User: The target is a DUF2693 domain-containing protein, or one domain of it: MKKKKKPASFHEALKKKWEIRIMLEKDYTEDAVLWMADRIESLIDYMQYGYALIAYYKQDGTFQFVKATLLPYEGYFHQEYDIQRIEGHIVYWDVELQAWRSFQLENFLEWRPIN

The starting nanobody is: QVQLQESGGGLVQPGGSLRLSCAASGFTSNVLLMSWVRQAPGEGREWVSAISYRVGLTYYADSVKGRFTIARDNVKNTLYLLMDSLKSDDTAVYYCARKERRPGTPRAITIWGQGTQVTVSS

Here is the predicted structure of the unmutated complex.
Amino acid sequence: MKKKKKPASFHEALKKKWEIRIMLEKDYTEDAVLWMADRIESLIDYMQYGYALIAYYKQDGTFQFVKATLLPYEGYFHQEYDIQRIEGHIVYWDVELQAWRSFQLENFLEWRPIN
Amino acid sequence: QVQLQESGGGLVQPGGSLRLSCAASGFTSNVLLMSWVRQAPGEGREWVSAISYRVGLTYYADSVKGRFTIARDNVKNTLYLLMDSLKSDDTAVYYCARKERRPGTPRAITIWGQGTQVTVSS
């Protein structure tokens, strides 16, 4: 059964907030920032149903390459994950560390799914 | 070489309004972001508002949301800040800033104007 997508306009205001934050914090072009916001949206959607490898920099500049998911979110916090509350940090369950971690969305580099 | 010139500052009573303008002259390159930044005496600079050059993404500091409006006119190379419901806390020098990406470099540069004084006093 095919899962229905939310309308693109539903997330456009949220992604615009992410995009301007990235432009304030970094020197990316507008096209790169639009791409980053789309990638972050897809990462968050995917992590609710699977595992991802994420590359990002910590605030101190340290490169991170982590196995991440949101699968245990509802069990731990007793509420559904709400993408609308993301203002600057992306929270994830670090599979290897078995702990909740986060990173600033402007420090995102890329992600891919884990099979 | 780009030069930025602010205008429209002045003395105003609390509750009043001002419109700031920032005219850019000279050659520009890939413009990313245009901003208003303020500095009160003895304090650091605070980002007040910003607008992206192409798409028009906007930012407002929480302290000015609902009272200030940023606008751009890319044809005239002019950035505006409409300031309503001014408070004494808004007293500062207001700088126009323009972030541009130069060809052949991964880093952008920021070009600053000379600033215009806004004083809100009864």

Where does it sit?

Model: It covers two helical stretches and the loop between them, where the target offers hydrophobic Ile20, Met23 and Leu24 beside acidic Asp27, Glu30 and Asp31. All structures and binding changes here are computed, not measured. Numbering is sequential along each chain, with no antibody scheme.

User: Binder Leu57 in CDR2 grazes target Lys16, Glu19, Ile20 and Met23. True or false: L57R would favor binding.

Model: True, as predicted, and it carries forward. Arg57 forms salt bridges with target Glu12 and Glu19 and rests against Leu34, probably outweighing repulsion from Lys16. Elsewhere the binder gains contacts with target Lys16 and Ile20 but loses packing on Leu24.

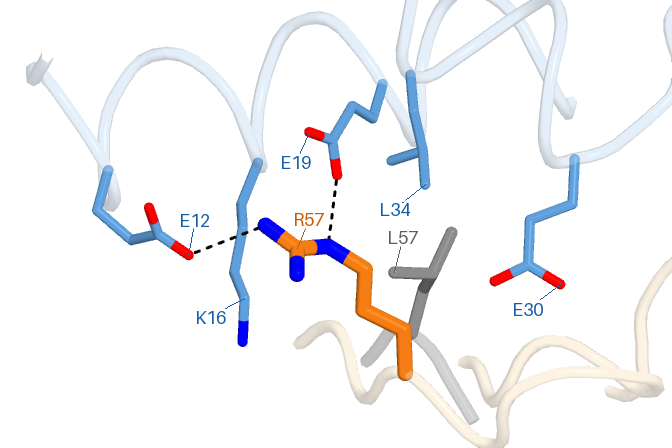
L57R near target Glu12, Lys16, Glu19 and Leu34, with the old side chain gray, the new orange and target residues blue. Each close-up shows one of several predicted models, with close polar atoms joined by dashes; the description keeps to bonds found in a majority of the models.

User: Binder Thr110 in CDR3 has no consistent target contact. Which way does T110W shift affinity?

Model: Upward, in the prediction, so it joins the best design so far. Trp110 lies against target Leu24, its large ring probably covering a hydrophobic surface beyond threonine's reach.

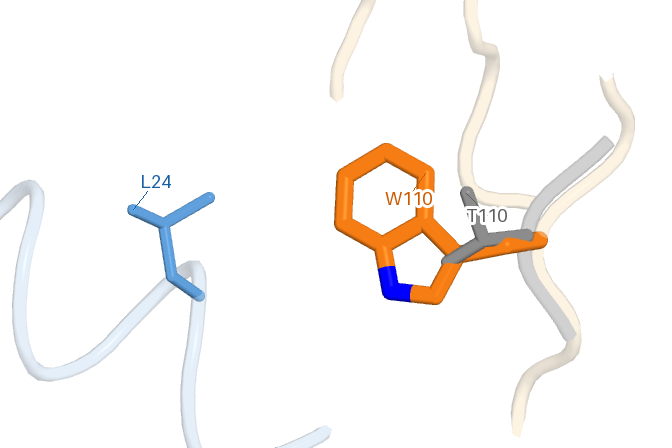
T110W beside target Leu24.

User: Binder Arg101 in CDR3 hydrogen-bonds to the backbone of target Asp27. Does R101N improve recognition?

Model: No, predicted recognition worsens, and arginine stays. Asn101 makes no lasting contact, probably because it is too short.

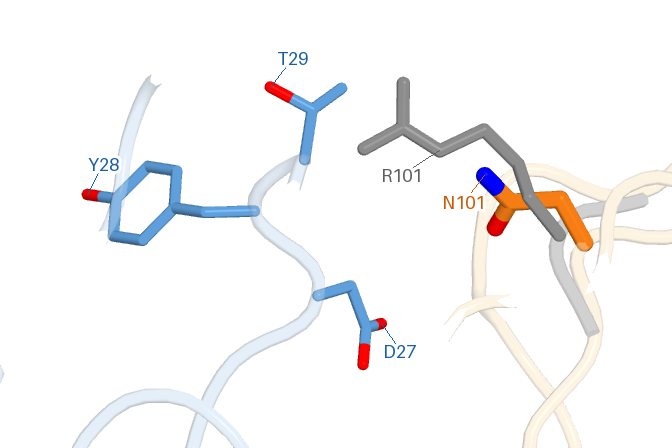
R101N near target Asp27, Tyr28 and Thr29.

User: In CDR1, binder Leu32 brushes target Asp27, Tyr28 and Thr29, while binder Leu33 packs against target Met23. With L32I and L33Y, would binding suffer?

Model: Yes, predicted binding suffers greatly, so both leucines stay. Ile32 skims the target and Tyr33 still meets Met23, but the binder loses a backbone hydrogen bond to target Glu30 and a salt bridge to Asp27. The altered shapes may shift the loops, though neither replacement is isolated.

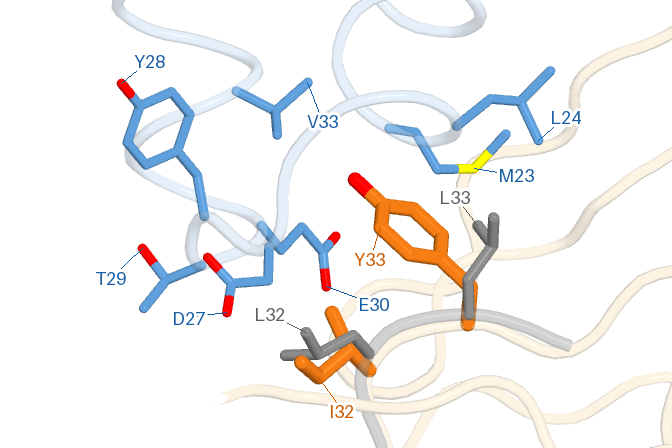
L32I and L33Y near target Met23, Asp27, Tyr28 and Glu30.

User: Binder Lys99 in CDR3 hydrogen-bonds to the backbones of target Met23 and Lys26 and forms a salt bridge with Asp27. True or false: K99H would favor binding.

Model: False; it is predicted to disfavor binding strongly, and lysine stays. No reliable bound arrangement emerges. Histidine, shorter and mostly neutral, probably cannot hold those three partners.

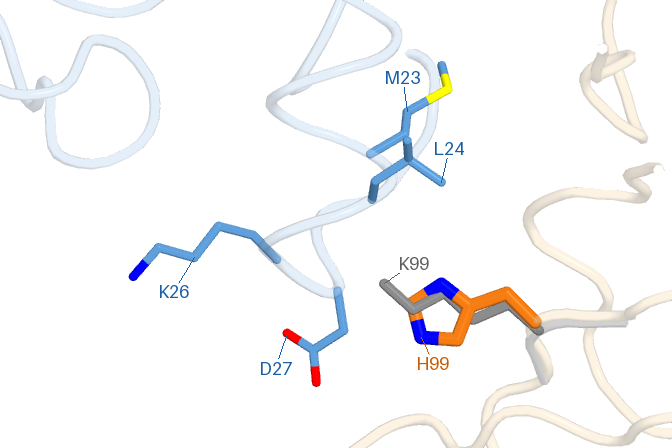
K99H near target Met23, Lys26 and Asp27.

User: Binder Tyr59 in CDR2 lies against target Lys16, Glu19, Ile20 and Met23, hydrogen-bonding to Glu19, while binder Leu32 grazes the target loop. Which way do L32A and Y59W shift affinity?

Model: Sharply downward, as modelled, so neither is kept. Ala32 brushes target Met23, while Trp59 retains tyrosine's contacts except that one. Some contacts with target Glu30 and Glu12 also go. The larger ring may displace CDR2, but trimming Leu32 could contribute.

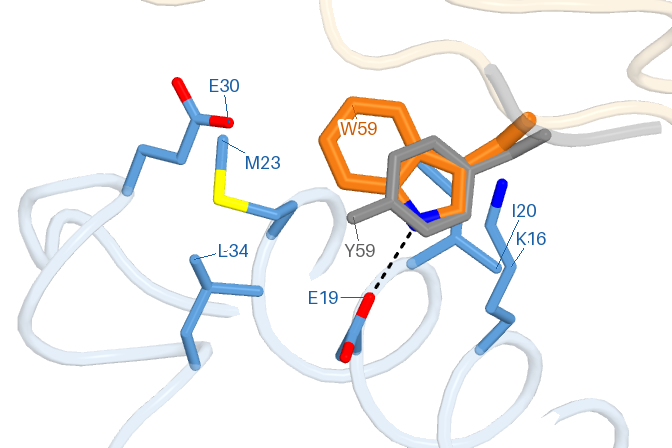
Y59W near target Lys16, Glu19, Ile20 and Met23.

User: Binder Tyr59 contacts that target helix, and binder Lys99 holds its end and the following loop. Do Y59A and K99Y improve recognition?

Model: No, predicted recognition is far worse, and both are dropped. The nanobody cannot be placed with confidence, plausibly because a broad packing surface and a positive charge vanish together.

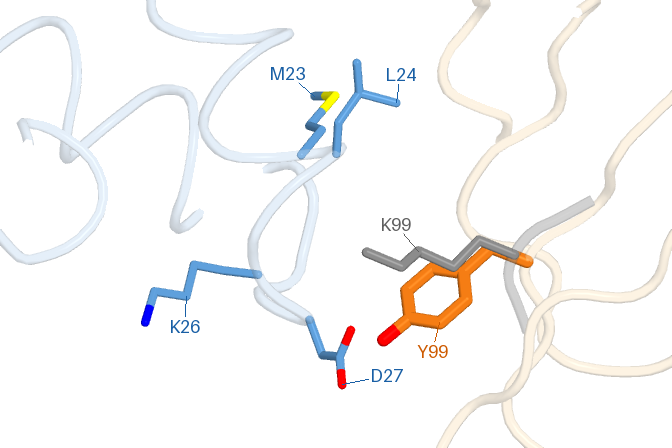
K99Y near target Met23, Lys26 and Asp27.

User: At those same helix and loop contacts, would binding suffer with Y59I and K99Y?

Model: Yes, severely in the prediction, so neither stays. Again there is no dependable placement. Isoleucine offers more hydrophobic surface than alanine without rescuing the pair, and each replacement's share remains unknown.

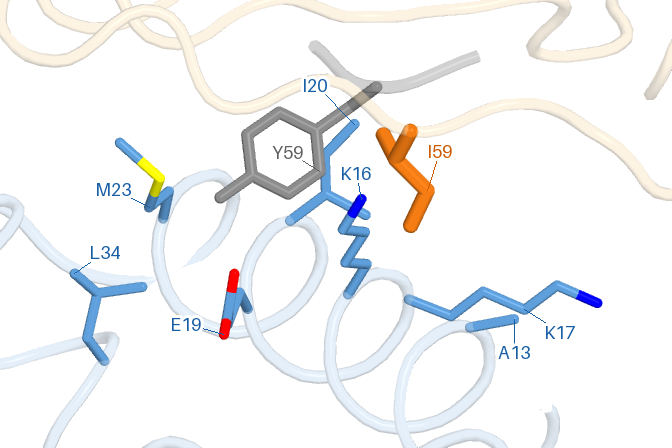
Y59I near target Lys16, Glu19, Ile20 and Met23.

User: In CDR2, binder Ser52 and Val55 both touch and hydrogen-bond to target Glu30, valine through its backbone. True or false: S52M with V55Y would favor binding.

Model: True; predicted binding improves, and both enter the best design so far. Met52 packs against target Met23, Glu30 and Leu34. Tyr55 keeps the backbone bond, covers target Glu30, Asp31 and Leu34, and hydrogen-bonds to Asp31. Binder Tyr53 adds a backbone bond to target Glu30, and binder Leu32 settles against target Asp27. Together the larger side chains probably fill the interface better.

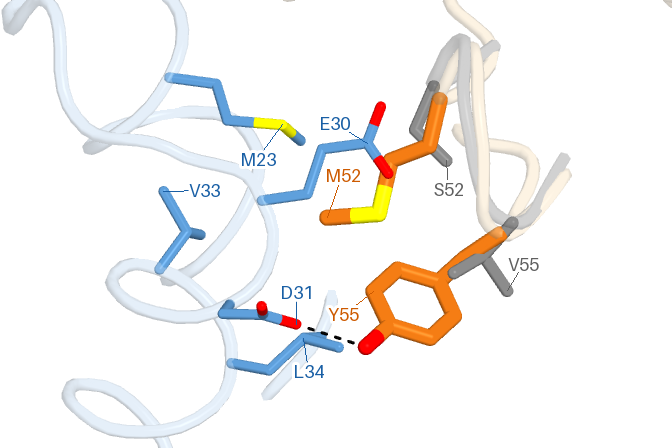
S52M and V55Y near target Met23, Glu30, Asp31 and Leu34.

User: In CDR3, binder Arg101 bonds to target Asp27's backbone, while binder Ala108 touches that residue and makes a backbone hydrogen bond to it. Which way do R101K and A108S shift affinity?

Model: Predicted affinity drops steeply, so neither is retained. Ser108 adds a hydrogen bond to Asp27, but Lys101 hardly reaches it, and contacts with target Met23 and Glu30 thin out. Lysine's shorter reach may matter, though serine could share the blame.

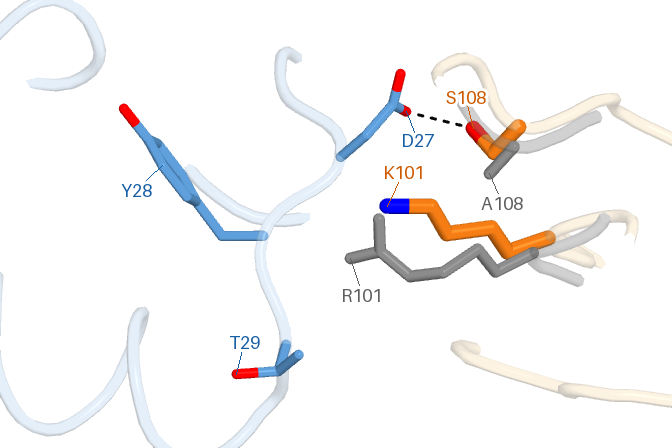
R101K and A108S near target Asp27, Tyr28 and Thr29.

User: Binder Leu33 touches target Met23, and binder Tyr55 meets target Glu30, Asp31 and Leu34. Do L33N and Y55F improve recognition?

Model: No, computed recognition worsens greatly, and both are set aside. Asn33 still meets Met23. Phe55, lacking the hydroxyl, loses the Asp31 hydrogen bond and also leaves Leu34, while binder Trp110 leaves target Leu24. Either replacement could be loosening the fit.

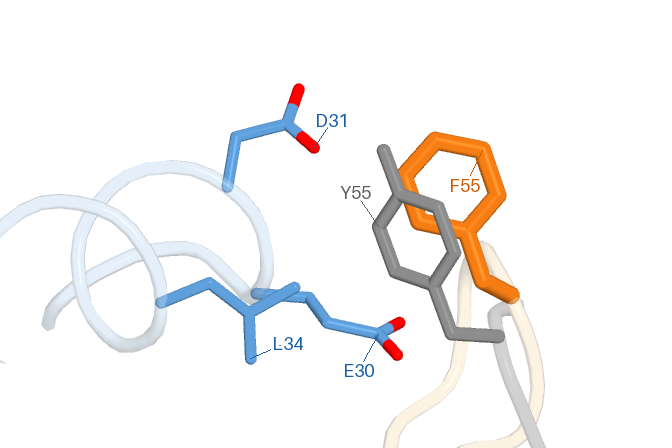
Y55F near target Glu30, Asp31 and Leu34.

User: Binder Ala50 in CDR2 lightly touches target Ile20. Would binding suffer with A50D?

Model: Yes, a large loss is predicted, so alanine stays. No convincing complex emerges, perhaps because burying a charge beside hydrophobic Ile20 is costly.

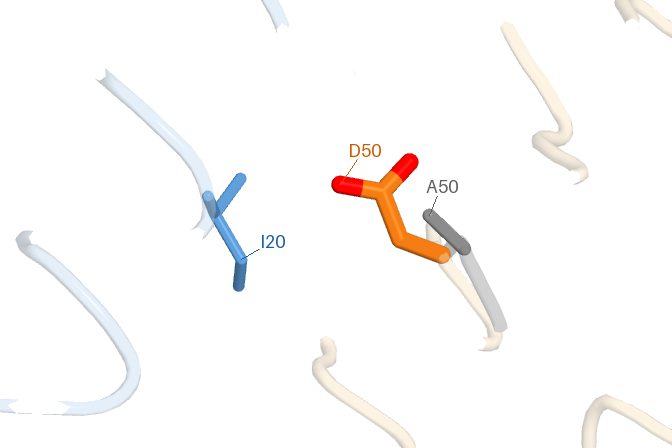
A50D beside target Ile20.

User: Binder Thr28 in CDR1 has no regular target partner. True or false: T28S would favor binding.

Model: False; predicted binding is about the same, and threonine remains. Ser28 also makes no stable contact, which probably explains the tolerance.

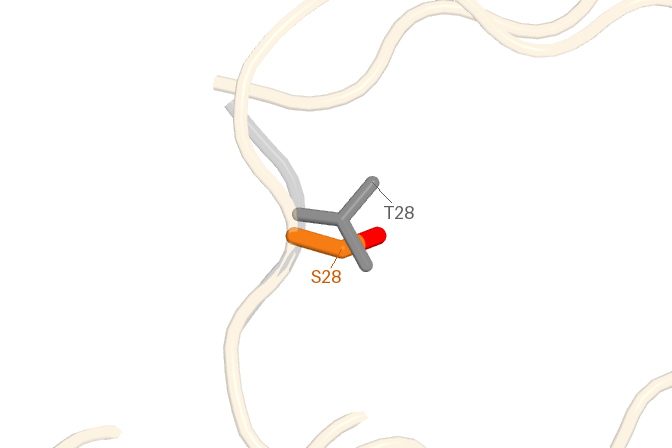
T28S on the binder.

User: Back at binder Leu33, against target Met23, which way does L33N alone shift affinity?

Model: Far downward, as computed, so leucine stays. Asn33 only skims Met23, and binder Met52 and Tyr55 lose their packing against target Leu34. Leucine's hydrophobic bulk may help seat CDR2. Since L33N suffices for a large loss, the effect of Y55F remains unknown.

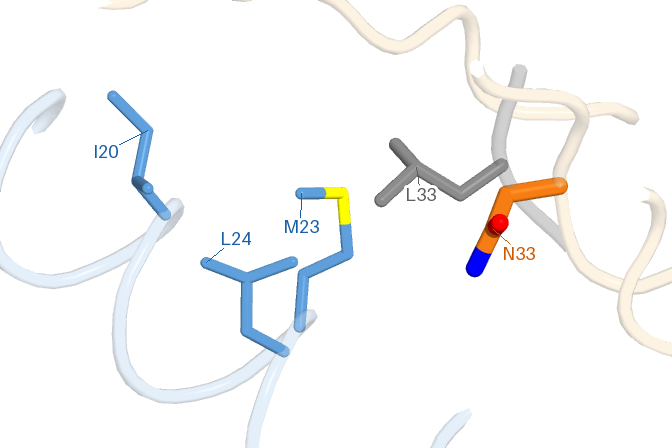
L33N near target Ile20, Met23 and Leu24.

User: Binder Trp110 rests on target Leu24. Does W110F improve recognition?

Model: No, modelled recognition is much worse, and tryptophan stays. Phe110 scarcely reaches Leu24, and contacts with target Asp27, Glu30 and Leu34 are lost elsewhere. A single ring seems too small.

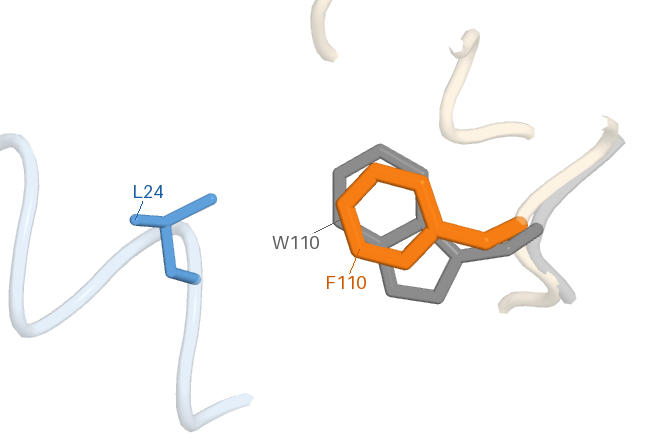
W110F beside target Leu24.

User: Binder Leu32 and Ala108 both lie against target Asp27, with Ala108 adding a backbone hydrogen bond. Would binding suffer with L32V and A108P?

Model: Yes, predicted binding suffers heavily, so neither is kept. Val32 meets target Met23 instead. Pro108 still touches Asp27 but loses the bond, probably because proline has no backbone NH. A new salt bridge from binder Arg107 to Asp27 apparently cannot compensate, though the two replacements' effects are inseparable.

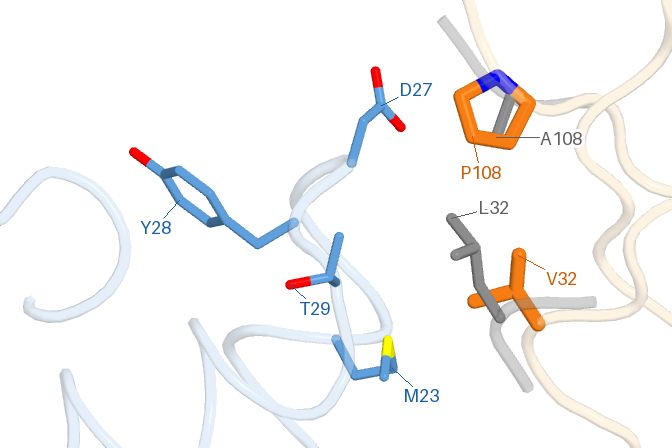
L32V and A108P near target Met23, Asp27, Tyr28 and Thr29.

User: Which variant is best overall?

Model: The one carrying L57R, T110W, S52M and V55Y. It is predicted to bind far better than the start, with moderate confidence in its interface.

Its sequence is: QVQLQESGGGLVQPGGSLRLSCAASGFTSNVLLMSWVRQAPGEGREWVSAIMYRYGRTYYADSVKGRFTIARDNVKNTLYLLMDSLKSDDTAVYYCARKERRPGTPRAIWIWGQGTQVTVSS

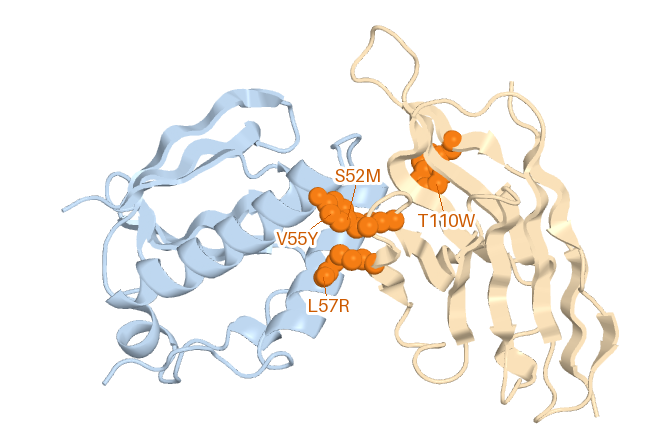
The final complex, with the target pale blue, the binder pale orange and side chains differing from the start as orange spheres.

User: What does this target want from a binder?

Model: Along the helices, the predictions favor a positive Arg57 facing target Glu12 and Glu19, an aromatic Tyr59 over target Ile20, and a large Trp110 on target Leu24. They also favor hydrophobic Leu33 and the bulky Met52 and Tyr55 pair across target Met23, Glu30 and Leu34. At the target's Asp27 loop, they prefer long, positive binder residues, Lys99 and Arg101.

They disfavor shortening binder positions 99, 101 or 110, a polar asparagine at 33, and a negative charge at 50. Replacements at 32, 59 and 108 fare poorly but appear only in pairs, so the case for keeping Leu32, Tyr59 and Ala108 is less direct.